The target was guanylate kinase from Bombilactobacillus mellifer, an enzyme that phosphorylates GMP to GDP.

Target sequence: MKKIIVLTGTSGVGKTTISHYLAAAYHIPAIITHTTRPPRSQEKNGVDYYFETPASFAQQDLIEQVSYAGYRYGSSIQGLQQAWRHANVASIILDPAGAQKYYERLGQRVLFWFIVADVPVLTQRLQQRGDDAVQLKQRLQSQEFLRDLQVPVTLQSIATIIPNNDWRQTQQQLARLVQPLLAQTD

The starting design was a 66-residue minibinder with three helices: MKKPITDENFEEFMKLAKEVLEKYGGDFKEDEETFKKIFEFLKKQKKGADVLKLYLEILKTLLSSQ

In silico complex, binder last:
């Protein structure tokens, strides 16, 4: 059975690090999502996003979508099936509302991973030396940041909690979770 | 057991938020209403008390760090 790992957790827990590691170490690609935002000069269609018109975006079979800064963003069954042509397991980073939509649509195919970090570790990551006080202030004032500190009640029974405090220990847990999935793909 | 969010929690929250913003160069007067709205948001969440506890720990850690 083909699977989709949905990575969740608040800002600073290391979702992007885990997503990149899954691709590099296990050939578990992040799916390519859709946007109506125009591409930036360095961005490529089918690599960074599927860049859509409003009309072509509306034609996608969207699993979830959001609006941001006047543009729409979303992930689709077509995008997921494209990733599944090359790997039996794919991943996506979503907020809890998006994760709920994935679970409602895809059921047993969803592996819901909720990434957490201990307060000292999370705080250090929020303070990043290349990051300034403006970004820290914005995160501290974000209802989304606070909401995502705990696994949502509606997903609690299916969540796999992944602590990301010590990268070696995180990698060991990821190996235990992923290796059975890859073995079942034969 | 969950504890309800109290007026003492509000006072502690607003005090810590003010201290953190001032430490990091902010002006709490500009953000006071935003933090009040955040507190009211937490009061409405099923896990609001648990989230508030974590958030207060984050604020305290930010105050003690260099």
């Amino acid at each position: 059975m083909k699977k989709i790992i949905v990575l969740t957790g608040t800002s600073g827990v290391g979702k992007t690090t885990i997503s990149h590691y899954l691709a590099a170490a296990y050939h578990i690609p992040a799916i390519i999502t859709h946007t109506t935002r125009p591409p930036r000069s360095q961005e490529k269609n089918g690599v960074d996003y599927y860049f859509e018109t409003p009309a072509s975006f509306a034609q996608q079979d969207l699993i979830e979508q959001v609006s941001y800064a006047g543009y729409r963003y979303g992930s689709s069954i077509q995008g997921l099936q494209q990733a599944w042509r090359h790997a039996n397991v794919a991943s996506i980073i979503l907020d809890p509302a998006g994760a709920q939509k994935y679970y409602e649509r895809l059921g047993q195919r969803v592996l819901f991973w909720f990434i957490v970090a201990d307060v000292p570790v999370l705080t250090q990551r929020l303070q990043q030396r290349g990051d300034d006080a403006v970004q820290l202030k914005q995160r501290l004032q974000s209802q989304e940041f606070l909401r995502d500190l705990q696994v949502p009640v509606t997903l609690q029974s299916i969540a796999t909690i992944i602590p990301n405090n010590d990268w070696r220990q995180t990698q060991q847990q990821l190996a235990r979770l992923v290796q059975p999935l890859l073995a079942q793909t034969d | 057991m969950k504890k309800p969010i109290t007026d003492e929690n509000f006072e502690e929250f607003m005090k810590l938020a003010k201290e953190v913003l001032e430490k990091y160069g902010g002006d709490f007067k500009e953000d006071e209403e935003t933090f009040k709205k955040i507190f009211e948001f937490l009061k409405k969440q099923k896990k609001g008390a648990d989230v508030l506890k974590l958030y207060l720990e984050i604020l305290k850690t930010l105050l003690s760090s260099q």

The site on the kinase was mostly helical, with a short loop running from L149 to P152. It mixed hydrophobic side chains, including V119, L140, F145, L146 and L149, with polar ones such as Q127, K137, Q141, R147 and Q150. The binder met this surface mainly with its second and third helices. All target residues named here have numbers above 100, and lower numbers belong to the binder.

The structures and binding outcomes described here were all computed, and none was measured. Each step was compared with the parent, meaning the best design up to that point.

Step 1 introduced E57H in the third helix, and computed binding went down. The glutamate had rested against target V119, and so did the histidine. Elsewhere, binder D31 lost its hydrogen bond to Q141, while Y24 gained one to A133. Since position 57 kept its partner, the local contacts did not explain the decline. E57 stayed.

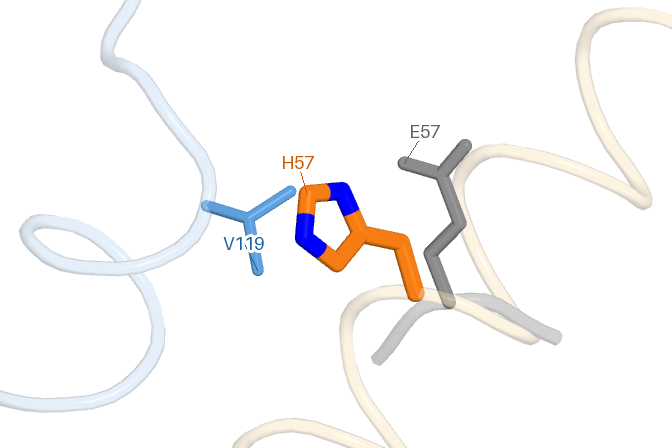
E57H beside target V119, with the old side chain in gray, the new one in orange and target residues in blue. Only one of the repeated predictions is pictured each time, with dashes for its possible hydrogen bonds; the text counts only contacts that most of the models share.

Step 2 made L42Y in the second helix, and the modelled interaction got stronger. Leucine had simply leaned on target L146. Tyrosine kept that contact and added a hydrogen bond to the L146 backbone. Its ring offers a nonpolar surface while its hydroxyl can reach an exposed peptide group, a combination that probably suited this spot. The contacts around target K137 also changed: binder L21 let go, F28 and K29 made contact, and E30 formed a salt bridge. This design became the parent.

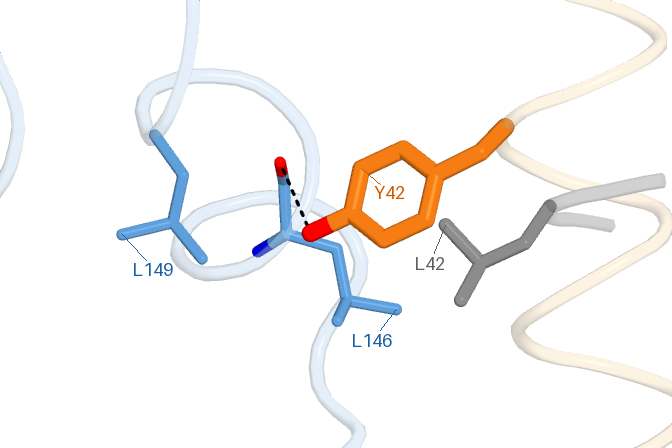
L42Y with target L146 and L149.

Step 3 paired Y55L with L59F in the third helix, and the predicted effect was strongly negative. Y55 had lain against target L140, F145, L146 and L149 and hydrogen-bonded to the L140 backbone, whereas L59 had only grazed L140. The variant could not be placed reliably on the target. Losing the well-connected tyrosine seemed the likelier cause, although the bulkier residue at 59 may have contributed. Both mutations were dropped.

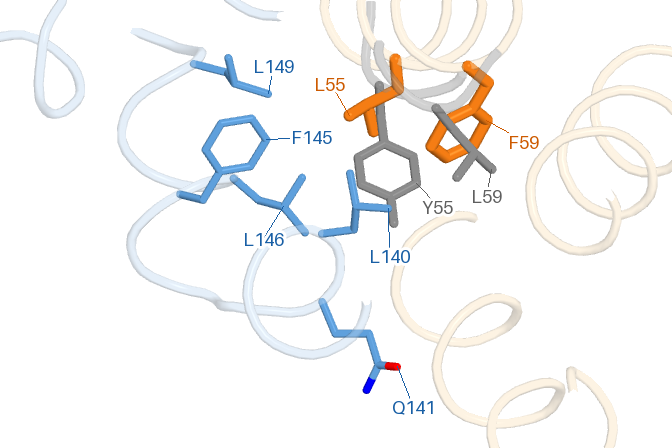
Y55L and L59F with target L140, Q141, F145, L146 and L149.

In step 4, Y42I and D50I together reduced predicted binding. I42 still touched target L146, but its hydrocarbon side chain could not hydrogen-bond to the backbone. In the third helix, I50 likewise replaced the aspartate's hydrogen bond to Q150 with simple packing. The salt bridge from binder E30 to K137 disappeared too. Trading polar bonds for nonpolar contact was a plausible cost, though it could not be divided between the two mutations. Neither was kept.

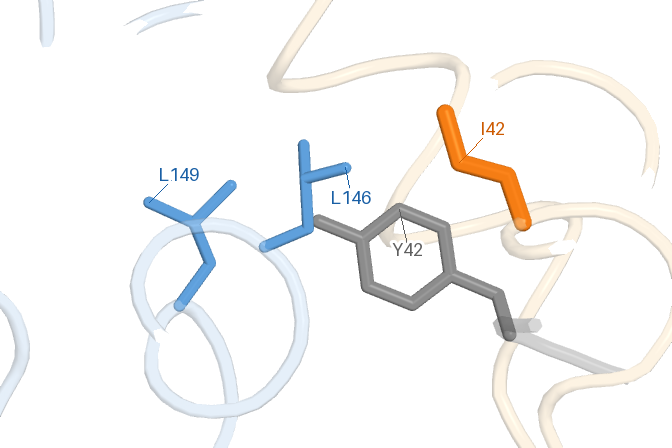
Y42I with target L146 and L149.

Step 5 tried L54R in the third helix, and computed binding fell sharply. The leucine had sat against target L149, one hydrophobic side chain on another. With arginine there, no dependable bound arrangement emerged. A charged group is costly to take out of water unless it finds a polar partner, and this long side chain was probably a poor match for the patch. The parent kept L54.

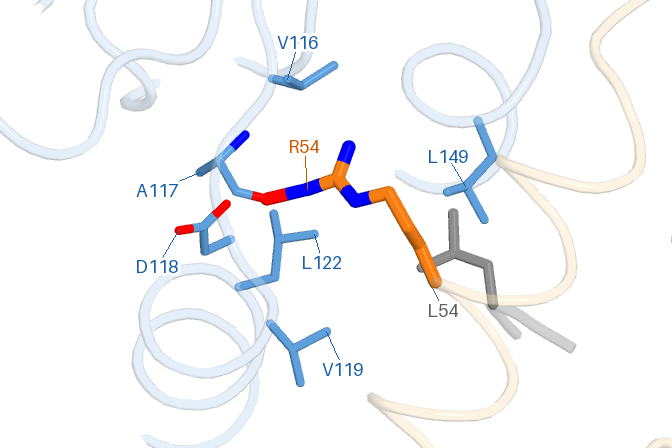
L54R with nearby target residues, including V119, L122 and L149.

Step 6 made Y55A, and the modelled interaction became much weaker. Alanine's methyl group could replace neither the ring that had spanned target L140, F145, L146 and L149 nor the hydroxyl that had reached the backbone, and the binder's position became uncertain. As a single mutation, this showed that the prediction depended on Y55 itself. It did not separate the value of the ring from that of the hydrogen bond. Y55 was retained.

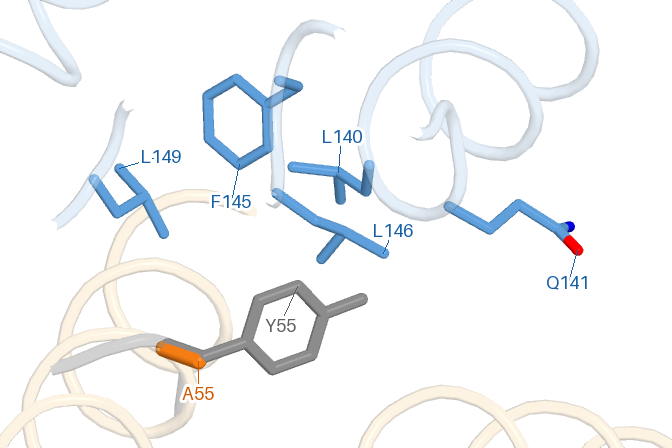
Y55A laid onto the parent's pose, with target L140, Q141, F145, L146 and L149.

Step 7 combined I38L in the second helix with V51I in the third, and predicted binding was greatly reduced. Residue 38 left the hydrophobic target L146 for the polar Q141 and Q143, while residue 51 moved from Q150 to L146. Binder E30 also lost its salt bridge. Both substitutions were chemically mild, but moving a branch or adding a carbon changes shape, and the fit around L146 may have had little tolerance for that. The pair was discarded without either mutation being tested alone.

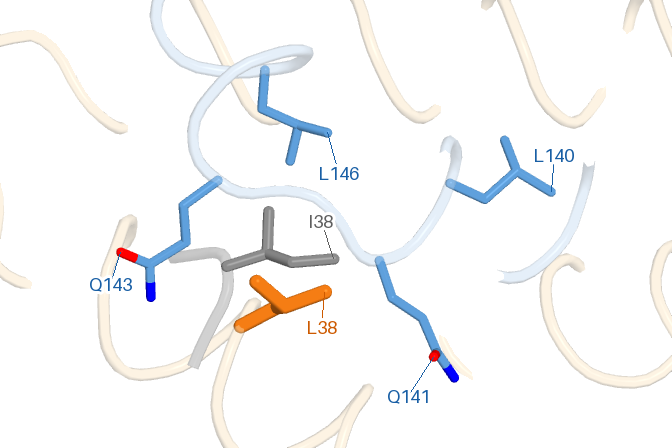
I38L with target L140, Q141, Q143 and L146.

Step 8 brought in F41M and Y55M, with a large negative predicted effect. From the second helix, F41 had covered target Q143, L146 and R147, but methionine only brushed Q143. M55 kept just L146 among the tyrosine's partners and lost the backbone hydrogen bond, and the binder shifted on the target. Methionine is hydrophobic but narrow and flexible, so it probably could not supply the broad, rigid surface of an aromatic ring. The parent kept both rings.

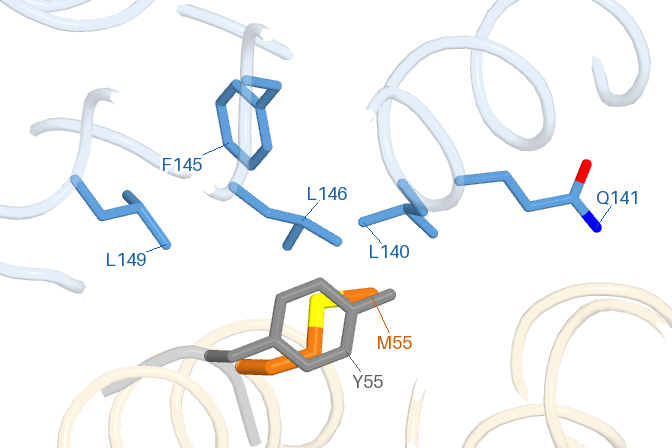
Y55M with target L140, Q141, F145, L146 and L149.

Step 9 made K29Q in the second helix and left predicted binding essentially unchanged. Both lysine and glutamine hydrogen-bonded to target K137 through their own backbone. A main-chain contact can survive a change of side chain, which probably explained why removing the charge mattered so little. The mutation was not carried forward.

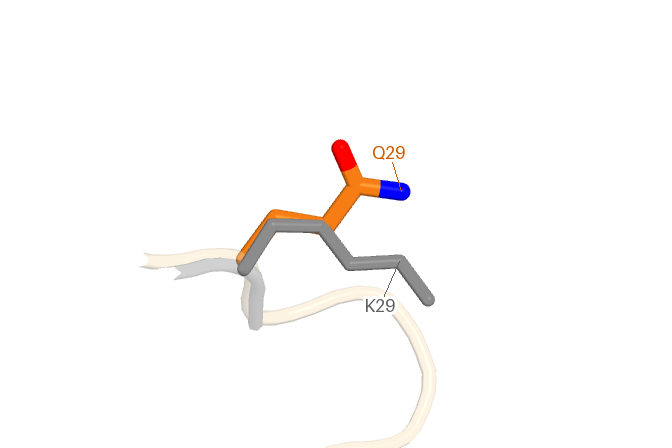
K29Q, with no target residue near enough to be drawn.

With L62W in the third helix at step 10, the modelled interaction got weaker. Leucine had fitted against target T123, Q127 and L140. Tryptophan kept L140 but otherwise lay against L136 and K137, and K137 exchanged its contacts with binder F28, K29 and E30 for a salt bridge to D31. The large ring may have been unable to use the leucine's space, disturbing its new neighbours instead. L62 remained.

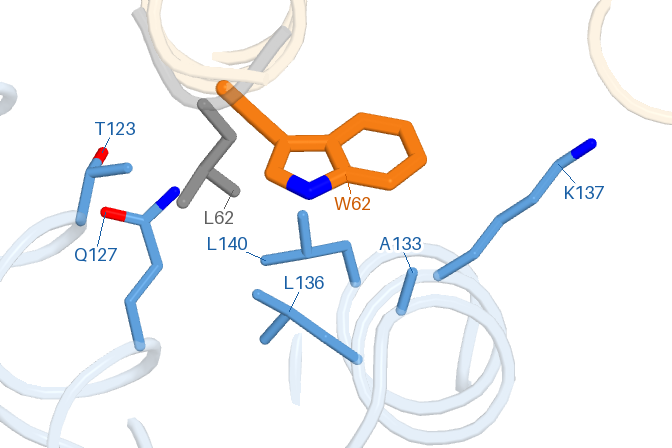
L62W with target T123, Q127, A133, L136, K137 and L140.

Step 11 tested T61A at the adjacent position, and computed binding went down steeply. Threonine had touched both V119 and T123 on the target, whereas alanine reached only T123. The binder moved, and its E30 salt bridge was lost. Although threonine is classed as polar, its branched side chain also provides packing surface, and here it may have helped seat the third helix. The mutation was rejected.

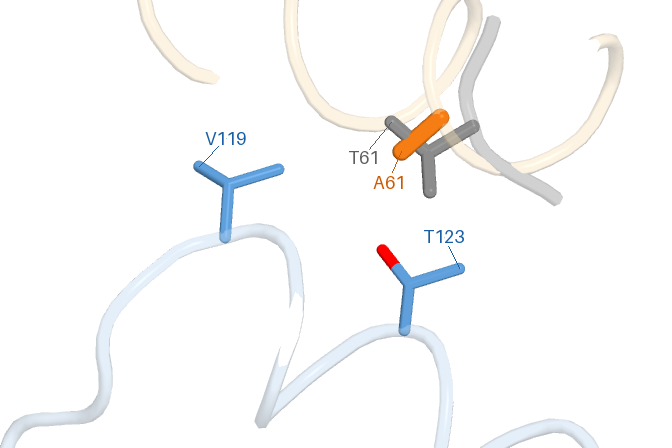
T61A with target V119 and T123.

Step 12 introduced F41K, and predicted binding was far lower. The phenylalanine had lain across target Q143, L146 and R147, and the lysine variant gave no trustworthy placement from which to read new contacts. Lysine removed the flat nonpolar face and would have put a positive charge near R147, so lost packing and repulsion were both reasonable explanations. F41 stayed in the parent.

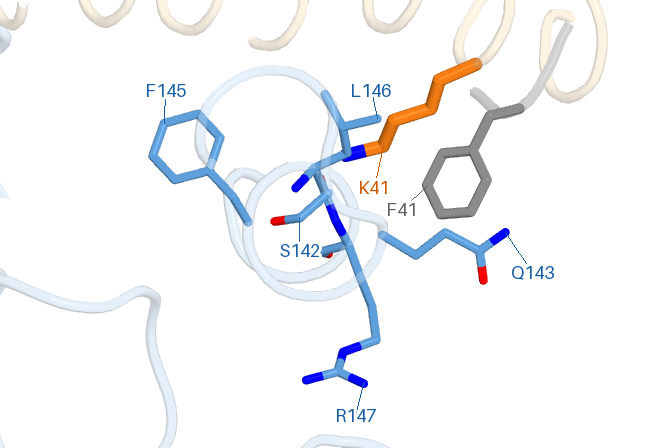
F41K laid onto the parent's pose, with target S142, Q143, F145, L146 and R147.

Step 13 made D31Y in the second helix, and computed binding went up. D31 had contacted target K137 and Q141 in the starting design, but had no lasting partner in the current parent. Tyrosine lay against both, perhaps because lysine and glutamine have methylene stretches on which a ring can rest. Elsewhere, the binder's E30 backbone bonded to Q141, T34 reached L146, and Y42 gained a hydrogen bond to the R147 backbone, while F28 and K29 released K137. D31Y joined L42Y in the new parent.

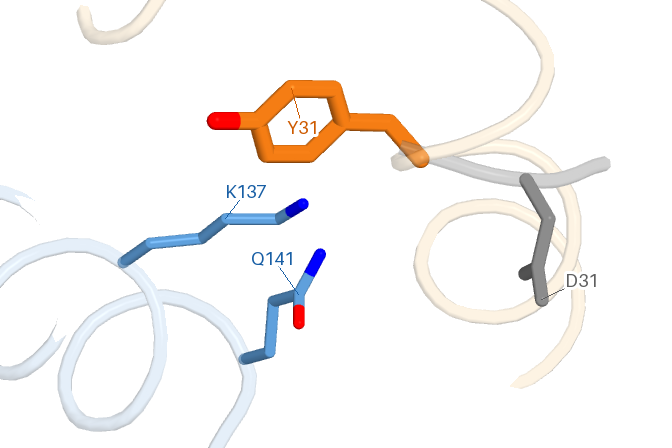
D31Y with target K137 and Q141, the old binder laid onto the new pose.

Step 14 applied Y42I alone, and the predicted effect was strongly negative. In this parent, the tyrosine hydrogen-bonded to the backbone of target L146, R147 and L149 and touched Q150. Isoleucine made only glancing contact with L146. The binder shifted, losing the bonds from E30 to K137 and Q141 as well as the contact between Y31 and Q141. Together with the earlier comparison against leucine, this suggested that position 42 benefited from tyrosine's reach and hydroxyl, which neither aliphatic residue offered. Y42 was kept.

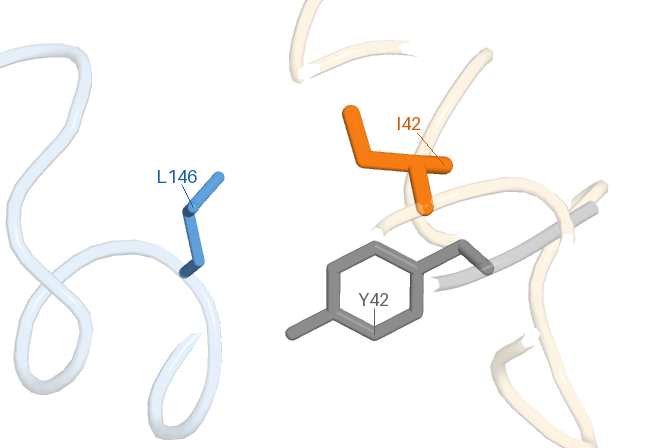
Y42I with target L146, the old binder laid onto the new pose.

In step 15, S65W near the end of the third helix left computed binding about the same. Serine had hydrogen-bonded to target Q127, while tryptophan spread over T123, Q124 and Q127. The added packing may have roughly offset the lost bond, so a wider contact brought no clear advantage. The parent retained serine.

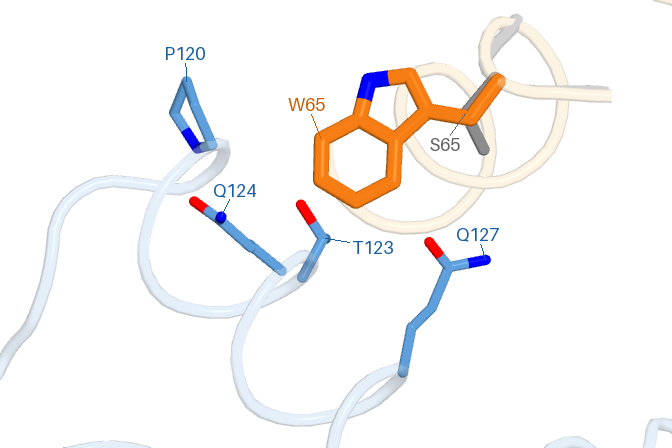
S65W with target P120, T123, Q124 and Q127.

Step 16 combined two loop mutations, G26V and K47N, and predicted binding was improved. Neither glycine nor valine at 26 made a persistent target contact. At 47, lysine had only skimmed target Q150, and asparagine settled against it. Binder L54 meanwhile lost its contact with L149. The shorter, neutral side chain may have fitted better beside Q150, or valine may have restricted a flexible loop, but the step could not tell these apart. Both mutations passed into the parent.

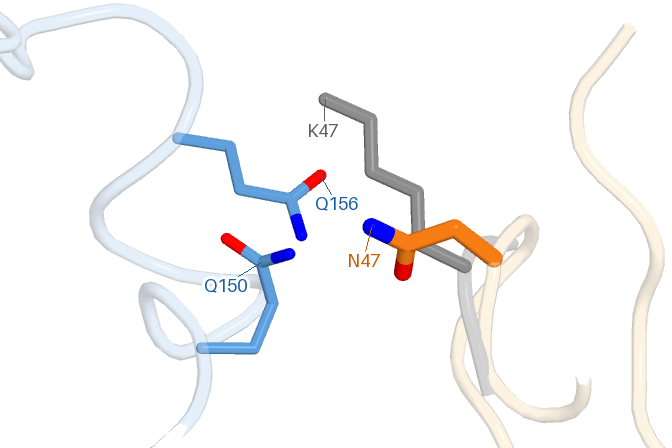
K47N with target Q150 and Q156.

Step 17 reversed a charge in the second helix with E30K, and the modelled interaction got much weaker. Glutamate had lain against target K137 and formed a salt bridge with it, while its backbone bonded to Q141. The variant had no well-defined position on the target. Replacing an attractive pair with two neighbouring positive charges was the likely cause, and E30 was retained.

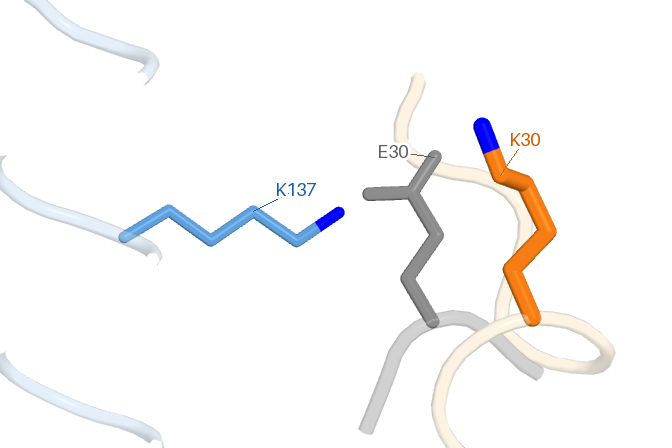
E30K laid onto the parent's pose, with target K137.

The best design overall was the one from step 16, carrying G26V, D31Y, L42Y and K47N. Its predicted binding was far stronger than that of the starting design, and its interface was modelled with confidence.

Final sequence: MKKPITDENFEEFMKLAKEVLEKYGVDFKEYEETFKKIFEFYKKQKNGADVLKLYLEILKTLLSSQ

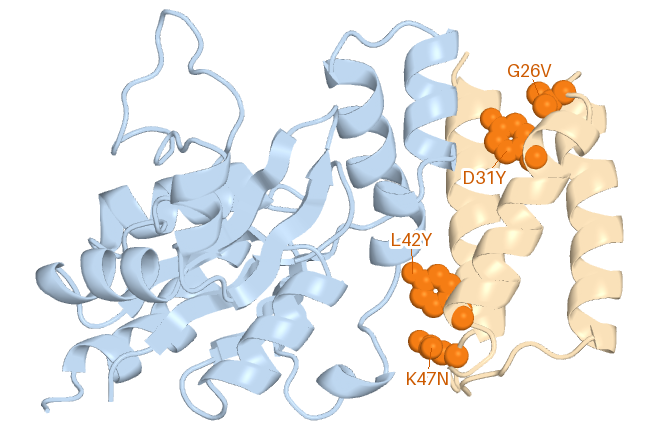
The whole final complex, with the target in pale blue, the binder in pale orange and the side chains that differ from the start as orange spheres.

Against this target, the predictions favored aromatic side chains gathered around L146. Binder Y55 covered the hydrophobic patch of L140, F145, L146 and L149, F41 lay across Q143, L146 and R147, and Y42 reached the backbone leading into the target's loop. Both tyrosines combined packing with hydrogen bonds to the target's main chain. Near target K137 and Q141, the preference was for an acidic residue at 30 and a tyrosine at 31. Along the third helix, it was for leucine at 54 and 62, glutamate at 57 and threonine at 61. V26 and N47 were favored as a pair, while positions 29 and 65 each tolerated the one substitution tried.

The predictions argued against giving up the rings at 41, 42 or 55, placing a positive charge at 30, 41 or 54, trimming 61 to alanine or enlarging 62 to tryptophan. They also favored leaving I38 and V51 as they were, since even a mild change to the two together was costly.